Biochemist: The target is a STAS/SEC14 domain-containing protein from Maricaulis: MPVILEAGSPASLLLVRFSGTLAPDGAAEDLARISEESAGYSALLADWREAEIALSTIEFMSLTDDWFRMPAARLKAAHIFHAERHKDQAMLFQTKGFLVGGQFRVFSEYGEARSWLDAWTGPRA

The starting nanobody, numbered sequentially, is: QVQLQESGGGLVQAGESLRLSCAASGGTSSIIAMGWFRQAPGKEREFVASIVWSDGGTYAMDFVKGRFTISRDNSKNTLYLQMNSLKPEDTAVYYCAALVGGDPGNLASAEIYWGQGTQVTVSS

Predicted structure:
């Protein structure tokens, strides 16, 4: 699964872009790599819009549960899903995160996600 | 627009119980989930417990398991938090929150609504 990781602007922001197919084989490893790379960052922006999520509802629920147990899920995060193709996944991800008190929001547009992240100044501001 | 009103806070002795209520009004048919958060003086707001509105499935933090029970009354659109065996460390302002779905064609923009909070003070 192609996952592109880049330092953003500011450099404390990790940009994650998913492309290609997110399948049961390898999905957990992709998320673990993102969590490992997130060390040293204070915020995360994950863009899922180009991903084909080839996971069943149960598989996606399990992956989401695994994510929210990872250190990266403690970062302030914006997740961008395709409004139509990812409707169910976006709802499930947002609900799971709310239920565990996650520090994140789900969007369907980059500009909204970025504006929300830029408004966050962290605990010390 | 959903509005949330907490009640039931107060001053109690350690070991006693309190029951918090959160009445939801306005636009309540789009509520996906509700939960309780708390904020102690000088600390960040922390998650306590939540409930899925459609089926009543619950989640709670380990530090409150066995002591706090979250529940709901769908007919009154009211969320409850039964707090037993209270400790001084439970002293905080308790906030009700609701996750509310947006336009069906834009569910990724769901919003979180917050109540004004109710003070719980547990003396030793």
């Amino acid at each position: 699964m192609p996952v592109i990781l880049e330092a953003g602007s500011p450099a404390s922001l990790l940009l994650v872009r998913f492309s290609g197919t997110l399948a049961p084989d390898g999905a957990a490893e992709d998320l673990a790599r993102i969590s490992e790379e997130s060390a040293g960052y204070s915020a995360l922006l994950a863009d899922w819009r180009e991903a084909e999520i080839a996971l069943s509802t149960i598989e996606f629920m399990s992956l989401t549960d695994d994510w929210f147990r990872m250190p990266a899920a403690r970062l302030k995060a914006a997740h961008i899903f395709h409004a139509e193709r990812h409707k169910d996944q976006a709802m499930l991800f947002q609900t799971k995160g709310f239920l565990v008190g996650g520090q994140f929001r789900v969007f369907s547009e980059y500009g909204e996600a970025r504006s929300w992240l830029d408004a966050w100044t962290g605990p010390r501001a | 627009q959903v509005q949330l009103q907490e009640s039931g806070g107060g001053l109690v002795q350690a070991g006693e119980s309190l029951r918090l209520s959160c009445a939801a009004s306005g636009g309540t048919s789009s509520i996906i989930a509700m939960g309780w958060f708390r904020q102690a003086p000088g600390k960040e707001r922390e998650f306590v417990a939540s409930i899925v509105w459609s089926d009543g499935g619950t989640y709670a933090m380990d530090f409150v398991k066995g002591r706090f029970t979250i529940s709901r009354d769908n007919s009154k659109n009211t969320l409850y938090l039964q707090m037993n065996s209270l400790k001084p460390e439970d002293t905080a302002v308790y906030y009700c929150a609701a996750l509310v779905g947006g336009d069906p064609g834009n569910l990724a923009s769901a919003e979180i609504y917050w109540g004004q909070g109710t003070q719980v003070t547990v003396s030793s």

Structural biologist: Every structure and outcome here is predicted; no binding has been measured.

Biochemist: The first trial is G35P+Y59F+P104G. Binder Gly35 grazes target Phe98, Tyr59 contacts target Val100, and Pro104 makes a backbone hydrogen bond to target Lys87. Does this weaken the interaction?

Structural biologist: Yes, predicted binding weakens, with no reliable pose. Moving prolines may disturb the backbone, but no single mutation can be blamed.

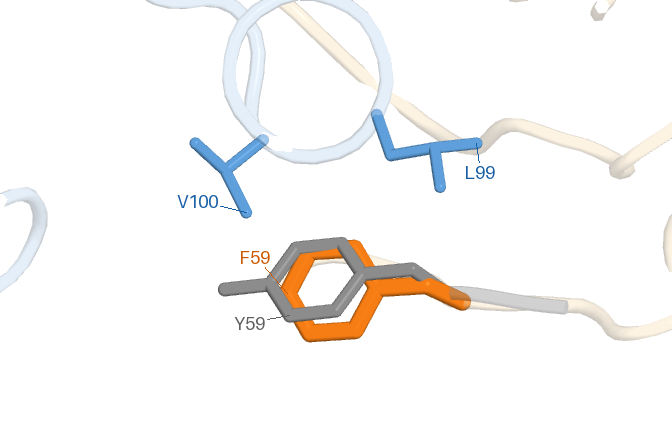
Y59F overlaid near target Leu99 and Val100, with the old side chain gray, the new orange and target residues blue. In every panel, a dashed line is a polar contact in that particular model; the text follows the consensus of the predictions, so the two can differ.

Biochemist: Should A33G+L107F be avoided? In CDR1, Ala33 touches target Phe98; in CDR3, Leu107 touches target Lys87 and Met91.

Structural biologist: As a pair, yes: predicted binding drops, and the placement is uncertain. Glycine may forfeit a useful methyl contact.

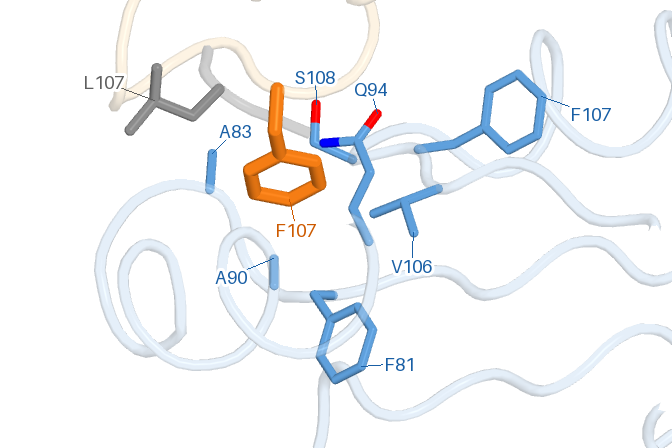
L107F near target Phe81, Ala90 and Phe107.

Biochemist: I need something at least as good as the parent, our best design so far. Does S50L+I112L qualify? Ser50 hydrogen-bonds to the backbone of target Leu99, and Ile112 meets target Phe98.

Structural biologist: No, it is predicted to fall short, without a dependable pose. Leucine's side chain cannot make that hydrogen bond, which may matter.

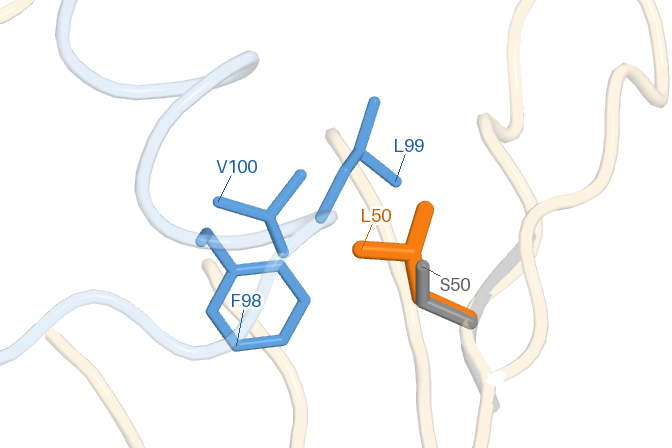
S50L overlaid near target Phe98, Leu99 and Val100.

Biochemist: Does V52R+I112W weaken the interaction? Val52, in CDR2, rests against target Leu99, and Ile112 against target Phe98.

Structural biologist: Yes, the modelled interaction weakens and the pose is unresolved. Charge and bulk may suit this hydrophobic patch poorly.

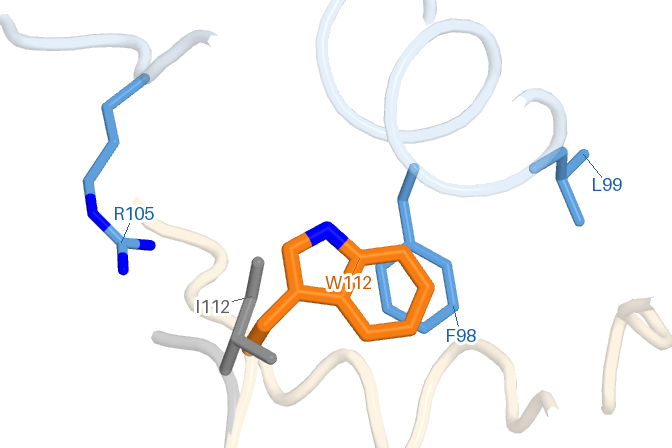
I112W overlaid near target Phe98 and Arg105.

Biochemist: Should I avoid S50F+L99I+A110T? Besides Ser50, this replaces binder Leu99, against target Gln94, Thr95 and Phe98, and Ala110, whose backbone hydrogen-bonds to target Gln94.

Structural biologist: Yes, expected binding drops, with no clear placement. Losing serine's hydroxyl is again a possible cause.

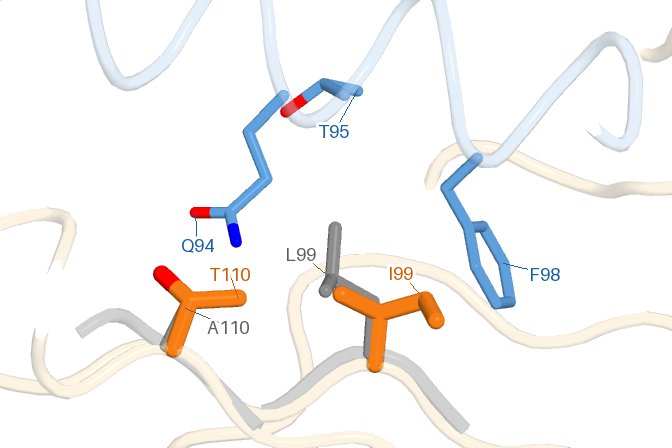
L99I and A110T overlaid near target Gln94, Thr95 and Phe98.

Biochemist: Does Y59K+L107F at least match the parent? Tyr59 touches target Val100, and Leu107 target Lys87 and Met91.

Structural biologist: Yes, it far surpasses it in the prediction and becomes the parent. The new ring nestles among target Phe81, His82, Ala83, Lys87, Ala90, Val106, Phe107 and Ser108, and the residue gains a backbone hydrogen bond to target Gln94. Lys59 sits near the like-charged target Lys96, so filling that pocket is the likelier benefit. That also casts suspicion on A33G earlier.

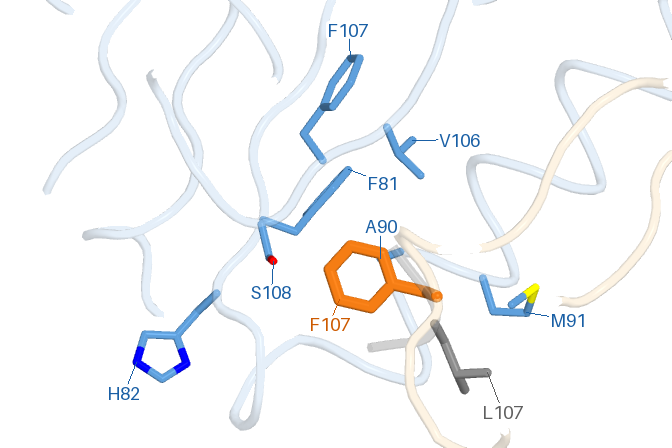
L107F near target Phe81, His82, Ala90 and Val106.

Biochemist: Does A33T+K59R+A110L weaken binding? Ala33 now contacts target Phe98 and Leu99, Lys59 neighbors target Lys96, and Ala110 brushes target Gln94 and Arg105.

Structural biologist: Yes, predicted binding weakens sharply, leaving no trustworthy pose. Arginine keeps the like charge, while the other two may crowd the interface.

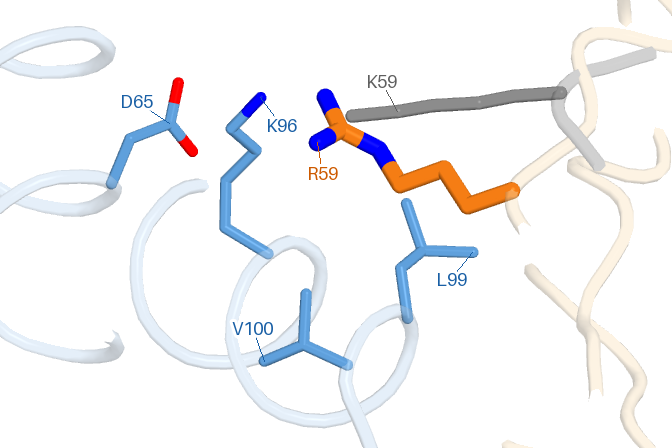
K59R overlaid near target Asp65 and Lys96.

Biochemist: Should A97L+F107R be avoided? Binder Ala97 touches target Phe98, and binder Phe107 occupies the pocket.

Structural biologist: Yes, computed binding drops steeply, and the placement is doubtful. Burying a charge near target Lys87 could be costly, as could enlarging Ala97.

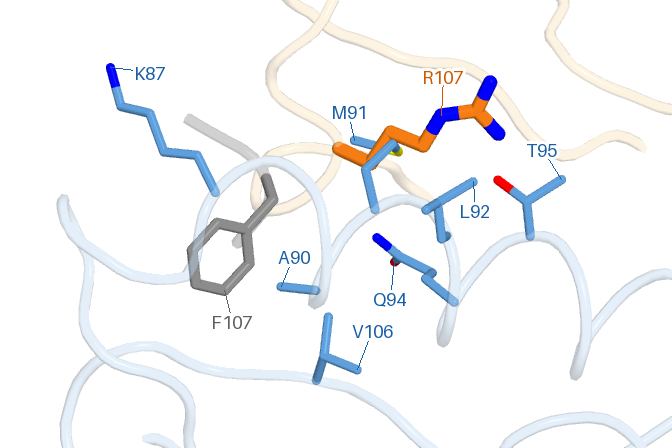
F107R overlaid near target Lys87, Met91 and Gln94.

Biochemist: Does L99E+A108L clear the parent's bar? Binder Leu99 lies against target Gln94, Thr95 and Phe98, and Ala108 against target Phe107.

Structural biologist: No, it is predicted to fall far short, with no settled pose. Glutamate may be a poor partner for the aromatic ring, though A108L could contribute.

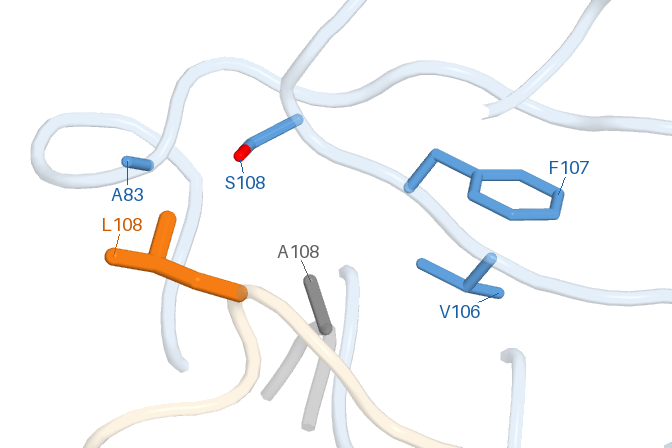
A108L near target Val106, Phe107 and Ser108.

Biochemist: Does V52L+G101L weaken the interaction? Val52 touches target Leu99, while binder Gly101, in CDR3, has no consistent contact.

Structural biologist: No, the predicted interaction tightens, making this the parent. Leu52 keeps its partner, and Leu101 grazes target Met91. Binder Phe107 also reaches target Met91, and Ile32 meets target Thr95. Extra hydrophobic coverage of the helix probably helps, though the two mutations' shares are unknown.

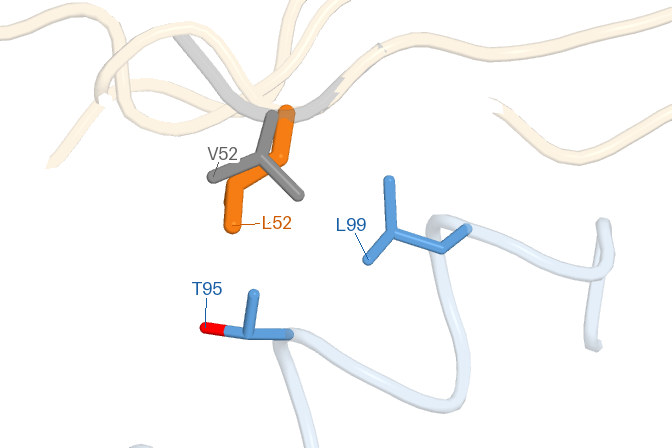
V52L near target Thr95 and Leu99.

Biochemist: Should I avoid I32N+A33I? These CDR1 residues touch target Thr95 and Phe98, respectively.

Structural biologist: Yes, predicted binding falls heavily, and no pose is convincing. Asparagine sacrifices nonpolar surface, and isoleucine may be too large for alanine's space.

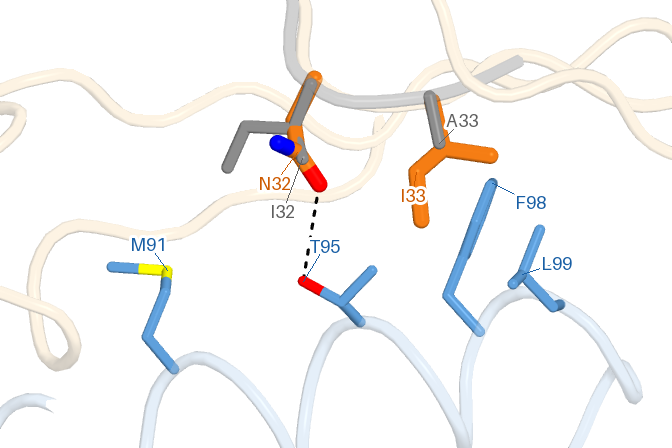
I32N and A33I near target Met91, Thr95 and Phe98.

Biochemist: Is I32V+S50R at least as good as the parent? Ile32 contacts target Thr95, and Ser50 still bonds to target Leu99's backbone.

Structural biologist: No, it is predicted to be far worse, with its placement unresolved. Arginine can donate hydrogen bonds but is probably too long to replace serine; shortening Ile32 may also hurt.

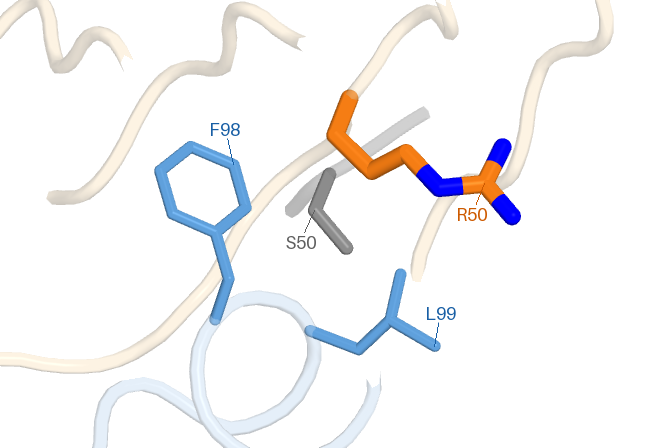
S50R near target Phe98 and Leu99.

Biochemist: Does L52W+G105L+A108Q weaken binding? Leu52 meets target Leu99, Gly105 skims target Lys87, and Ala108 skims target Val106, Phe107 and Ser108.

Structural biologist: Yes, greatly, in the model, and the pose is unreliable. All three add bulk, so crowding is plausible.

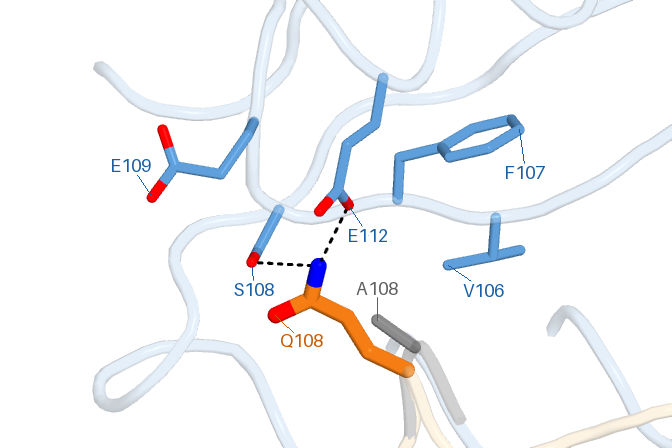
A108Q near target Val106, Phe107 and Ser108.

Biochemist: Should L52K+K59Y+F107L be avoided? Leu52 and Lys59 both touch target Leu99, and binder Phe107 fills the pocket.

Structural biologist: Yes, predicted binding drops markedly. Lys52 and Tyr59 still reach target Leu99, but Leu107 retains only target Ala90 and Met91 and loses the hydrogen bond. Underfilling the pocket is the likely cost. Framework Arg45 also comes against the like-charged target Arg124.

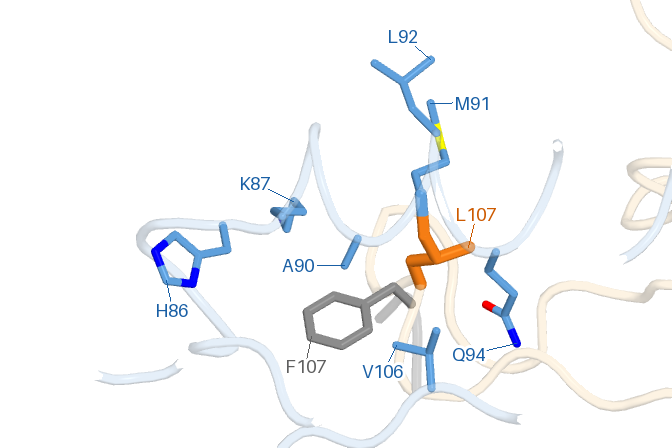
F107L near target Lys87, Ala90 and Met91.

Biochemist: Does K59Y+G102R+A110V meet the parent's standard? Lys59 touches target Leu99, Gly102 has no regular partner, and Ala110 brushes target Gln94.

Structural biologist: Yes, it is predicted to surpass it and becomes the parent. Val110 rests on target Met91 and Gln94, Tyr59 keeps target Leu99, and framework Glu44 gains target Pro123. Arg102 finds no lasting contact. Valine's added packing may explain the gain, but it isn't isolated.

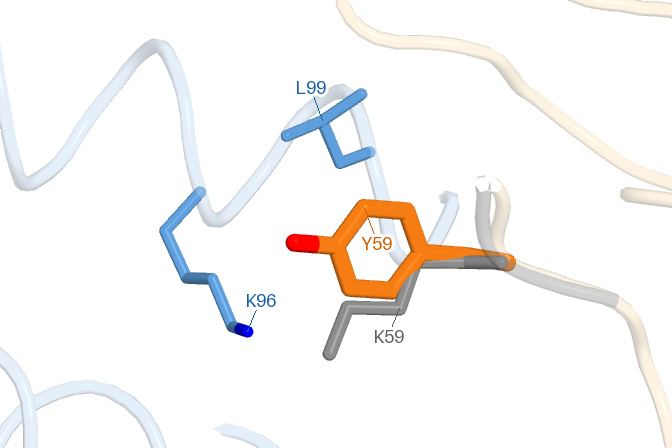
K59Y near target Lys96 and Leu99.

Biochemist: Does A33L+G35W+A108Y weaken the interaction? Ala33 contacts target Phe98, Gly35 grazes it, and Ala108 lightly touches target Val106 and Ser108.

Structural biologist: Yes, the predicted interaction is much weaker, with no credible pose. These small residues probably leave room for the target to approach.

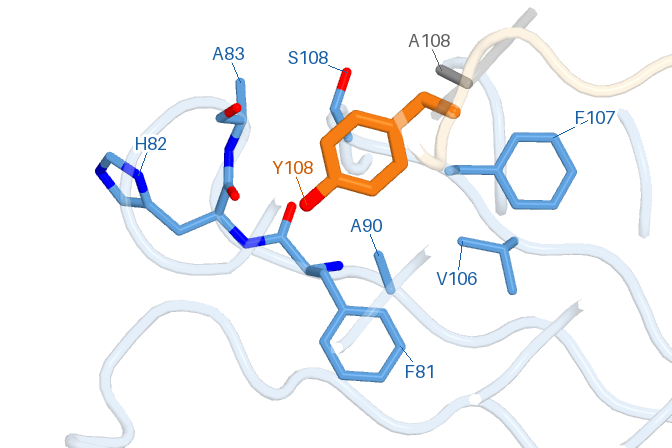
A108Y overlaid near target Phe81, Val106 and Phe107.

Biochemist: Which design is best overall?

Structural biologist: The current parent, predicted with a confident interface and far ahead of the start. It carries V52L+G101L+G102R+L107F+A110V, with Tyr59 restored: QVQLQESGGGLVQAGESLRLSCAASGGTSSIIAMGWFRQAPGKEREFVASILWSDGGTYAMDFVKGRFTISRDNSKNTLYLQMNSLKPEDTAVYYCAALVLRDPGNFASVEIYWGQGTQVTVSS

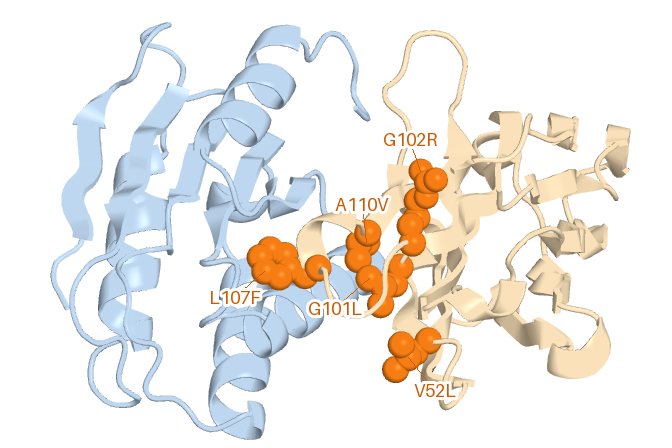
The final complex, target pale blue and binder pale orange, with side chains that differ from the start as orange spheres.

Biochemist: What does this target want from a binder?

Structural biologist: The predictions favor phenylalanine at binder position 107, in the pocket around target Phe81, Ala90 and Val106. They also favor nonpolar coverage of the helix: binder Leu101 and Val110 on target Met91, and Ile32 on target Thr95. Binder Ala33, Ala97, Leu99 and Ile112 surround target Phe98, while Phe47, Leu52 and Tyr59 cover target Leu99, whose backbone bonds to Ser50.

They favor keeping alanine at binder 33 and serine at 50, and small residues at 35, 97 and 108. Avoid bulk there, and charges at 52, 99 or 107. Since mutations always came in groups, each preference remains an inference.